The target is a co-chaperone DjlA N-terminal domain-containing protein from Paraglaciecola.

Target sequence: MINSIQEWFKDQLETDNNDTQHTIELATAVLLYEVMRADHKFEQLEQNSYRNQLKNHFSLSGTELEILCKLSQSKADDAADYQQFTRVINDIYGADEKRAVLDSLWSVAYADHELSPDEDYTIRKIADLLYIPHSQFIQSKLSIKPD

Starting minibinder sequence: SEDEELSEEERKRQRILIKHLIAILKTLIKLAKANGEDEIAENLEKLLAKVIELAGDTTKAASKKVNKIKRKVSLYFYYYKLFYDDEFDKLLSQ

In silico complex, binder last:
């Protein structure tokens, strides 16, 4: 009875197949967090950009944003690879939404006006797993890069 | 228009969704209070009150609001499932 409610609720989530353990919000948040932590600096500007990108993507309250950040950090710490999160995005998002995710990844990476090789590599791996064409990868980078 | 009525099949699905949202919200409120997360409990109580208010409203506008609440509830659901798994499972079994 209570288990059937939990199972029903799981089925009503946007990502309700057996390969999907995460909501679109959590999957996106983990990927942004991975870029933020790629150079191990954890600078305030990157943390601010990470939070702003999530708030803008999902119209989150302050409490919801804090919860999502905690979930993303915990899942990123436990995860061995990105595929469980990029699969969720691939299942739900089309090209325009994937471009918005990619733009957000670059926004976090360029938050301090510098791009580390680790951030660049991390974003490239994520874009490849999202099946984003190389031309779109470059266009997004150039559109976000500060001049 | 957003004032348009849901179809009969859509209304049936919405009633089931609202029933389950109310049940889940009550459990999450208990978890939030039991763990001293008063701001979360307050937010969940507001969501519960809104779902109850929307329960009799068969318009498409209400359906959109209910689905928005569903997405917020899923965030809290996974938070408690992840960080409070044993207590969460115990309350769901009651």
């Amino acid at each position: 009875m209570i288990n059937s409610i939990q199972e029903w609720f799981k089925d009503q989530l946007e990502t309700d197949n057996n390969d999907t353990q995460h909501t679109i919000e959590l999957a996106t948040a983990v990927l942004l967090y991975e870029v933020m932590r790629a150079d191990h600096k954890f600078e305030q500007l990157e943390q601010n950009s990470y939070r702003n990108q999530l708030k803008n993507h999902f119209s989150l309250s302050g409490t919801e944003l804090e919860i999502l950040c905690k979930l993303s950090q915990s899942k990123a710490d436990d995860a061995a690879d990105y595929q469980q999160f990029t699969r969720v995005i691939n299942d739900i998002y089309g090209a325009d939404e994937k471009r918005a995710v990619l733009d957000s990844l670059w926004s976090v990476a360029y938050a301090d006006h510098e791009l580390s090789p680790d951030e660049d590599y991390t974003i490239r791996k994520i874009a490849d797993l999202l099946y984003i064409p190389h031309s779109q990868f470059i266009q997004s980078k150039l559109s976000i890069k500060p001049d | 228009s957003e004032d348009e009525e849901l179809s009969e099949e859509e209304r049936k699905r919405q009633r089931i969704l609202i029933k389950h949202l109310i049940a889940i919200l009550k459990t999450l409120i208990k978890l939030a209070k039991a763990n001293g997360e008063d701001e979360i409990a307050e937010n969940l109580e507001k969501l519960l009150a809104k779902v109850i208010e929307l329960a009799g409203d068969t318009t498409k506008a209400a359906s959109k609001k209910v689905n928005k609440i569903k997405r917020k509830v899923s965030l809290y659901f996974y938070y408690y499932k992840l960080f409070y798994d044993d207590e969460f499972d115990k309350l769901l079994s009651q």

All structures and outcomes here are computed rather than measured, with each effect judged by comparing the predicted interfaces of two designs.

What happens when the first round changes the binder's tyrosine 76 to threonine and phenylalanine 88 to tryptophan?

The pair is predicted to be strongly deleterious, so the starting design stays. In the binder's third helix, Tyr76 lies against target Glu64 and Ile67, while Phe88 only grazes target Gln6. The variant cannot be placed reliably on the target. Threonine may offer Ile67 too little nonpolar surface, but the bulkier tryptophan could also be responsible.

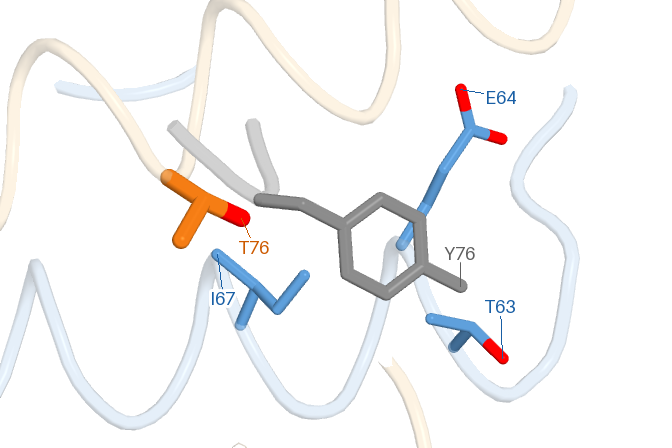
Binder tyrosine 76 to threonine near target Thr63, Glu64 and Ile67, with the old side chain gray, the new one orange and target residues blue. Only one of the repeated predictions is pictured each time, with dashes for its possible hydrogen bonds; the text counts only contacts that most of the models share.

How does the binder fare with phenylalanine 77 to leucine and leucine 92 to glutamate?

These replacements are predicted to be neutral and are not kept. Position 77 stays against target Phe9, trading target Gln6 for Ile5. Glu92 leaves target Ile2 for Ile5, keeps Gln6 and hydrogen bonds to its backbone. Meanwhile the binder's first helix both gains and loses packing, so the changes may roughly cancel.

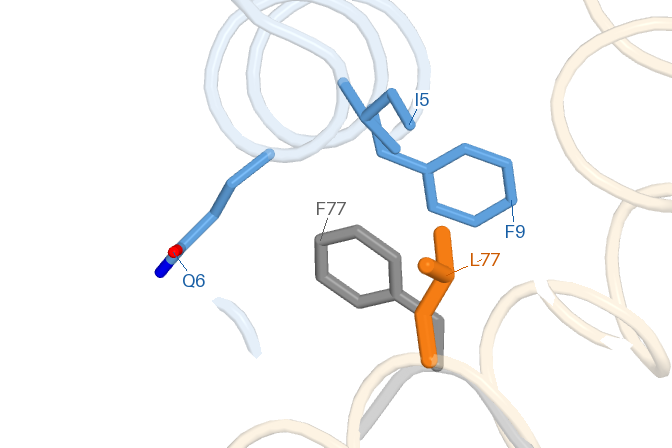
Binder phenylalanine 77 to leucine, with target Ile5, Gln6 and Phe9.

What follows from changing the binder's isoleucine 24 to methionine, leucine 75 to threonine and leucine 92 to methionine?

The predicted effect is deleterious, and the starting design stands. Originally, Leu75 rests against target Glu64 and Leu68, Leu92 meets target Ile2 and Gln6, and binder Ile24 skims target Ile5. No dependable arrangement emerges for the variant. A short, polar threonine plausibly suits Leu68 less well than leucine does, though neither methionine can be cleared of blame.

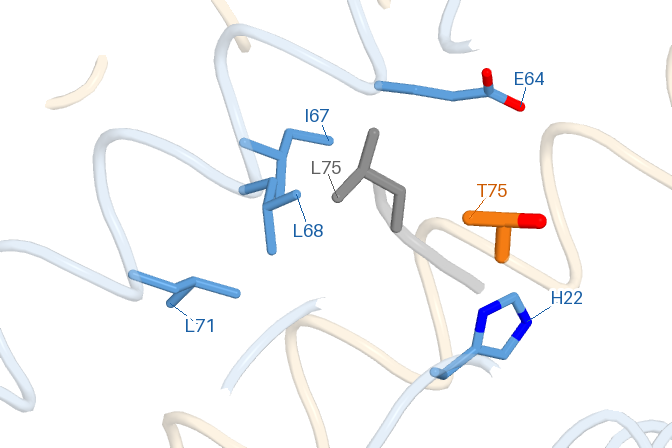
Binder leucine 75 to threonine, with target Glu64, Ile67, Leu68 and Leu71.

Suppose the binder takes leucine 17 to proline and serine 74 to glutamate. What is the effect?

This round is predicted to be deleterious and is discarded. Leu17 in the first helix had covered target Trp8, and Ser74 had fitted against target Phe9 and Leu13; the variant's placement is uncertain. Proline tends to disrupt helices, and glutamate brings bulk and charge to a nonpolar spot, so either could explain the loss.

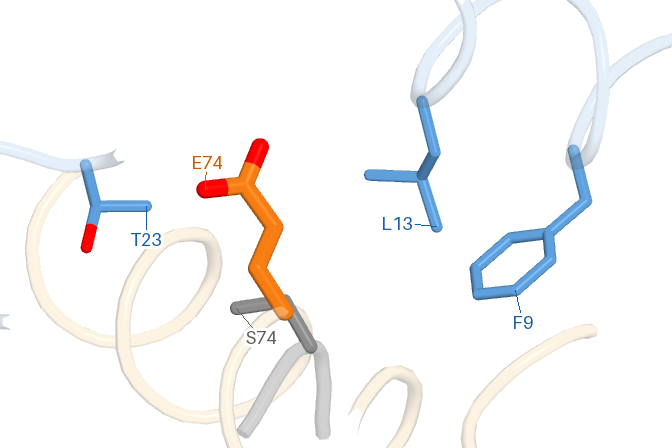
Binder serine 74 to glutamate, with target Phe9, Leu13 and Thr23.

What do lysine 72 to arginine and leucine 92 to isoleucine do for the binder?

Together they are predicted to be beneficial, and both are carried forward. Arg72 keeps the salt bridge to target Glu64, though not lysine's packing there, and Ile92 meets target Ile2 and Gln6 just as leucine did. Elsewhere, binder Ile40, Arg71 and Ser74 gain contact with target Thr63, Gln21 and His22, respectively. The replaced residues' own contacts do not explain the gain, which may reflect a closer overall fit.

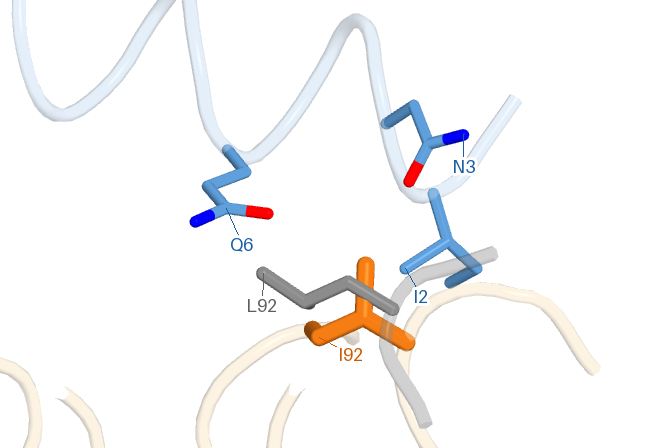
Binder leucine 92 to isoleucine, with target Ile2, Asn3 and Gln6.

In the binder's second helix, what comes of glutamate 39 to alanine and asparagine 43 to threonine?

Against the best design so far, the pair is predicted to be deleterious and is dropped. Glu39 had hydrogen bonded to target Thr63, which Ala39 merely brushes. Position 43 makes only faint contact before and after. Losing the hydrogen bond may matter in this design, even though binder Tyr76 picks up one to Thr63 and other contacts rearrange.

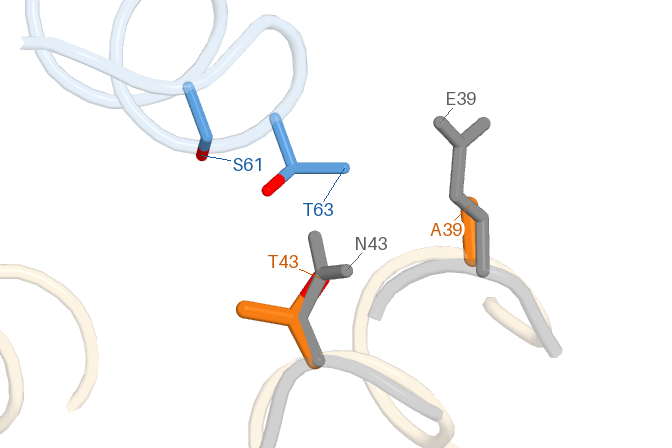
Binder asparagine 43 to threonine and glutamate 39 to alanine, with target Ser61 and Thr63.

How does the binder respond to leucine 47 to histidine and tyrosine 76 to isoleucine?

The combination is predicted to be beneficial and becomes the best design so far. Leu47 had no lasting target contact, whereas His47 hydrogen bonds to target Glu64. Ile76 gives up tyrosine's hydrogen bond and packing with Glu64 but stays against target Ile67. Binder Asn43 now bonds to target Ser61 and Glu64, while binder Glu39 loses its bond to Thr63. The work seems usefully divided, with the second helix satisfying the carboxylate and position 76 supplying nonpolar surface.

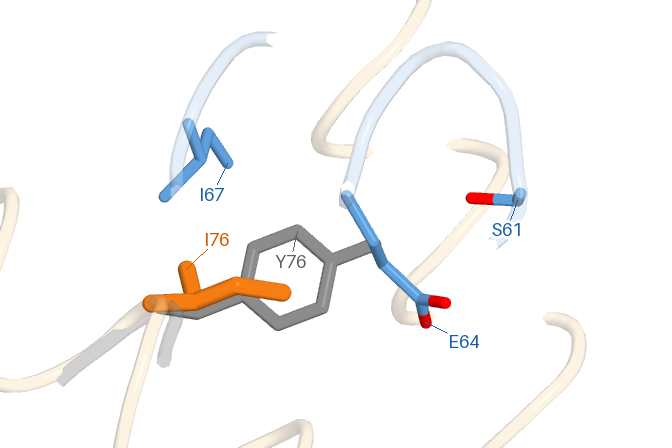
Binder tyrosine 76 to isoleucine, with target Ser61, Glu64 and Ile67.

What if a round changes the binder's phenylalanine 77 to histidine, leucine 82 to lysine and isoleucine 92 to threonine?

The prediction is neutral, and none is retained. His77 preserves the contact with target Phe9. Lys82 forms a salt bridge with target Asp78, where leucine only grazed target Leu71 and Ser74. Thr92 exchanges packing against target Ile2 for contact and a hydrogen bond with Gln6. New polar bonds need not bring a net gain, perhaps because they compete with water.

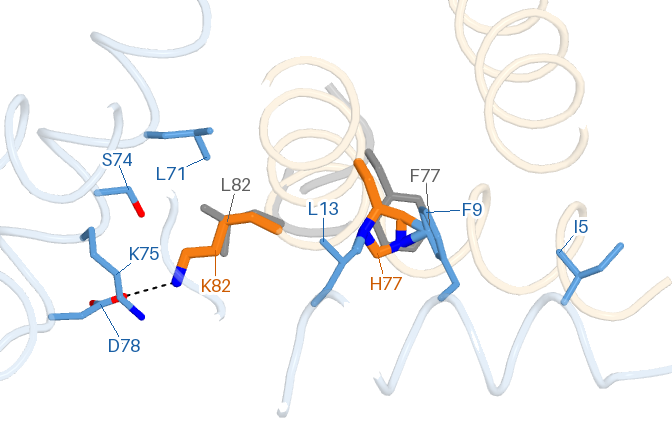
Binder phenylalanine 77 to histidine and leucine 82 to lysine, with target Phe9, Leu71, Ser74 and Asp78.

What is the result of changing the binder's isoleucine 24 to tyrosine and arginine 72 to tyrosine?

It is predicted to be strongly deleterious, and both are rejected. By now Arg72 forms salt bridges with target Glu25 and Glu64, hydrogen bonds to the backbone of target Phe58 and lies along Leu60. Binder Ile24 sits against target Phe9. The variant finds no convincing position. Tyrosine cannot replace arginine's charge, a likely cause, although a large ring at position 24 may also crowd the interface.

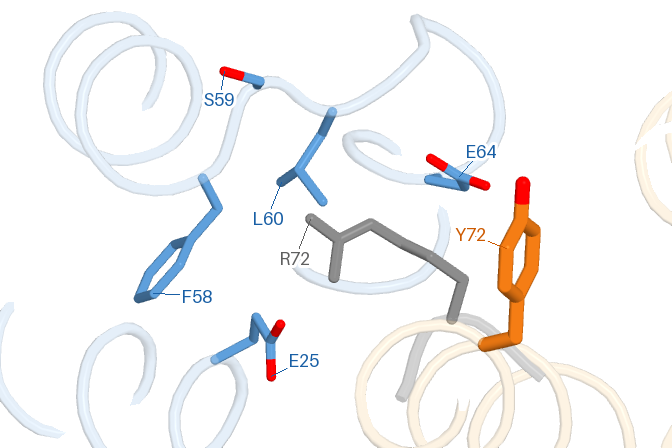
Binder arginine 72 to tyrosine, laid onto the earlier design's pose, with target Glu25, Phe58, Leu60 and Glu64.

Where do asparagine 43 to threonine and tyrosine 78 to glutamate leave the binder?

They are predicted to be beneficial, and both join the best design so far. Glu78 keeps tyrosine's contact with target Leu71 and adds a salt bridge to target Lys75. Thr43 loses the hydrogen bonds to target Ser61 and Glu64 but still leans on Glu64, and binder Lys81 gains contact with target Gln6. The new charge pair is the more plausible source of the gain, but neither replacement is tested alone.

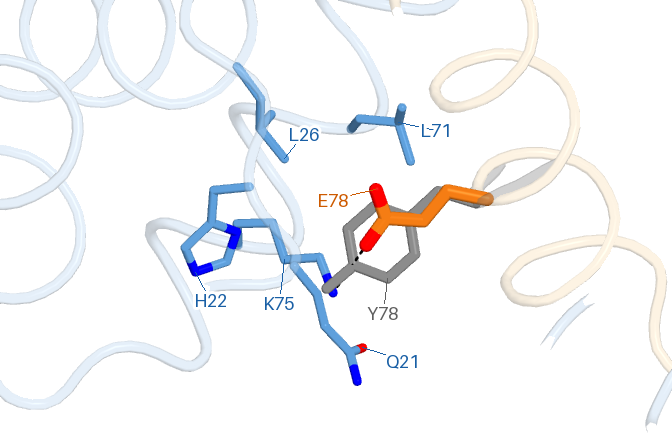
Binder tyrosine 78 to glutamate, with target His22, Leu26, Leu71 and Lys75.

What happens with the binder's arginine 71 to isoleucine and isoleucine 92 to proline?

A deleterious effect is predicted, so neither stays. Arg71 had stretched along target Thr23, Ile24 and Glu25, forming a salt bridge with the last; Ile71 retains only packing against Glu25. Pro92 loses isoleucine's contact with target Met1, and the bridge from binder Glu78 to target Lys75 also disappears. Lost charge pairing and a proline-distorted helix are both reasonable explanations.

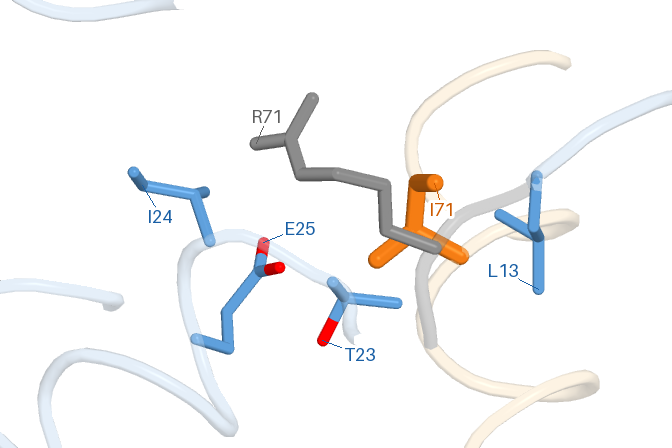
Binder arginine 71 to isoleucine, with target Leu13, Thr23, Ile24 and Glu25.

How do alanine 23 to lysine, alanine 61 to arginine and lysine 81 to leucine affect the binder?

The set is predicted to be beneficial, and all three are kept. Positions 23 and 61 have no persistent target contact before or after, and Leu81 meets target Gln6 as lysine did. The gains appear elsewhere: binder Lys70 reaches target Trp8 and hydrogen bonds to Gln12, and binder Val73 settles against target Phe9. The contacts do not reveal how the replacements bring this about.

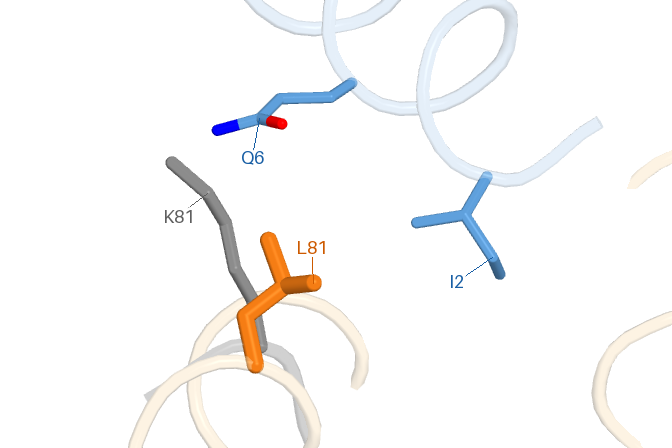
Binder lysine 81 to leucine, with target Ile2 and Gln6.

What about the binder's threonine 27 to isoleucine together with glutamate 39 to alanine?

This round is predicted to be neutral and is not carried forward. Thr27 had rested on target Met1, while Ile27 only skims Met1 and Ile5, and some third-helix packing is lost. Position 39 just brushes target Thr63 either way. Glu39 has already lost its hydrogen bond there, which may be why alanine now seems tolerable.

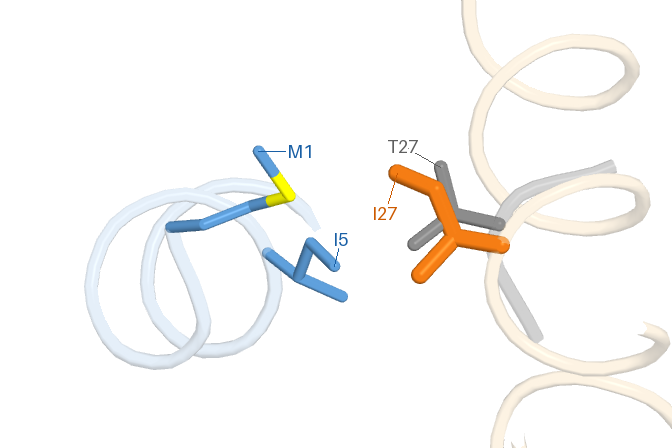
Binder threonine 27 to isoleucine, with target Met1 and Ile5.

What comes of changing the binder's threonine 43 to glycine and valine 73 to phenylalanine?

The replacements are predicted to be strongly deleterious and are set aside. Thr43 had lain against target Glu64 and Val73 against target Phe9, but the variant has no trustworthy placement. Glycine may loosen the second helix, and phenylalanine may be too large for the space beside Phe9.

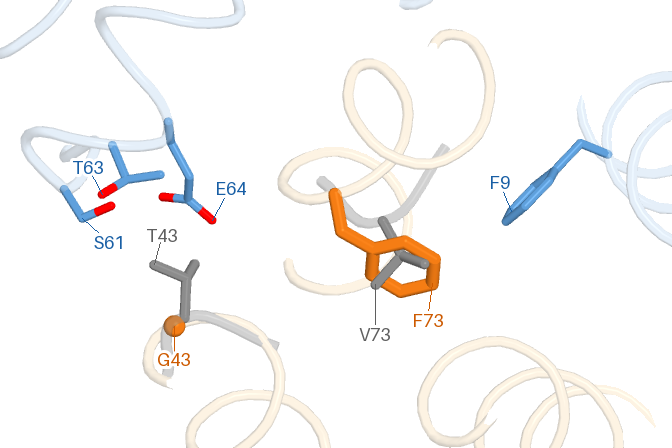
Binder threonine 43 to glycine and valine 73 to phenylalanine, laid onto the earlier design's pose, with target Phe9, Ser61, Thr63 and Glu64.

How does the binder fare with histidine 20 to asparagine, lysine 68 to phenylalanine and serine 74 to threonine?

The outcome is predicted to be strongly deleterious, leaving the best design so far unchanged. His20 had covered target Trp8, whereas Asn20 meets target Gln12 and bonds to its backbone. Thr74 keeps target Phe9 and adds Thr23, and position 68 remains marginal near target Phe58. The binder shifts, and its Leu17 and Lys70 also leave Trp8. Uncovering that ring probably costs more than the new contacts return, whichever replacement drives the shift.

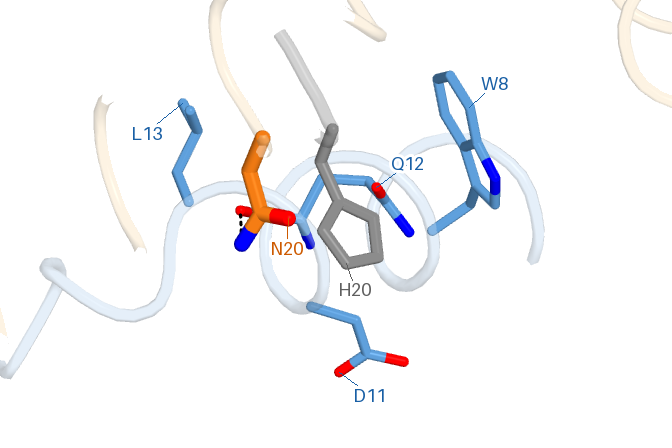
Binder histidine 20 to asparagine, with target Trp8, Asp11, Gln12 and Leu13.

The best design overall comes from the twelfth round and is predicted to be far better than the start. It carries Lys23, Thr43, His47, Arg61, Arg72, Ile76, Glu78, Leu81 and Ile92, and its interface is modelled with confidence.

Final sequence: SEDEELSEEERKRQRILIKHLIKILKTLIKLAKANGEDEIAETLEKHLAKVIELAGDTTKRASKKVNKIKRRVSLIFEYYLLFYDDEFDKLISQ

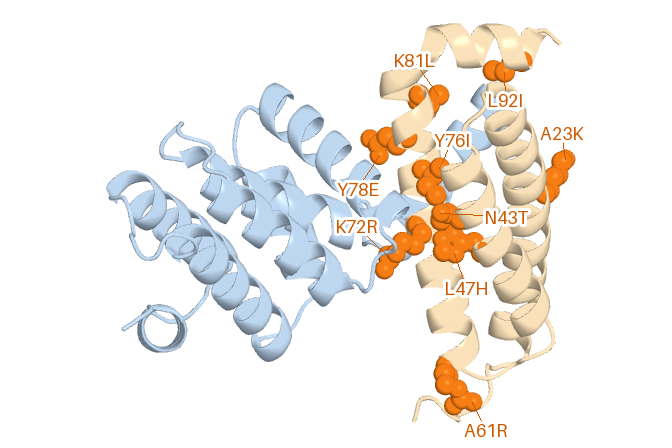
The whole final complex, with the target pale blue, the binder pale orange and side chains that differ from the start as orange spheres.

The predictions favor a binder that covers two nonpolar patches. Binder Leu17, His20, Ile24, Val73, a small Ser74 and Phe77 surround target Ile5, Trp8 and Phe9, while binder Leu75, Ile76 and Tyr79 cover target Ile67, Leu68 and Leu71. Around these patches they favor complementary polar groups: binder Arg71 and Arg72 for target Glu25, Arg72 and His47 for target Glu64, binder Lys70 for target Asp16, and binder Glu78 for target Lys75. Binder positions 77 and 92 appear to accept varied side chains.

Because replacements always come in groups, the cautions are inferences. The predictions argue against uncovering target Trp8 and, in the binder, against removing the positive charge at 71 or 72, adding bulk at 24, 73 or 74, shrinking 75 or 76 to threonine, and putting proline or glycine into the helices.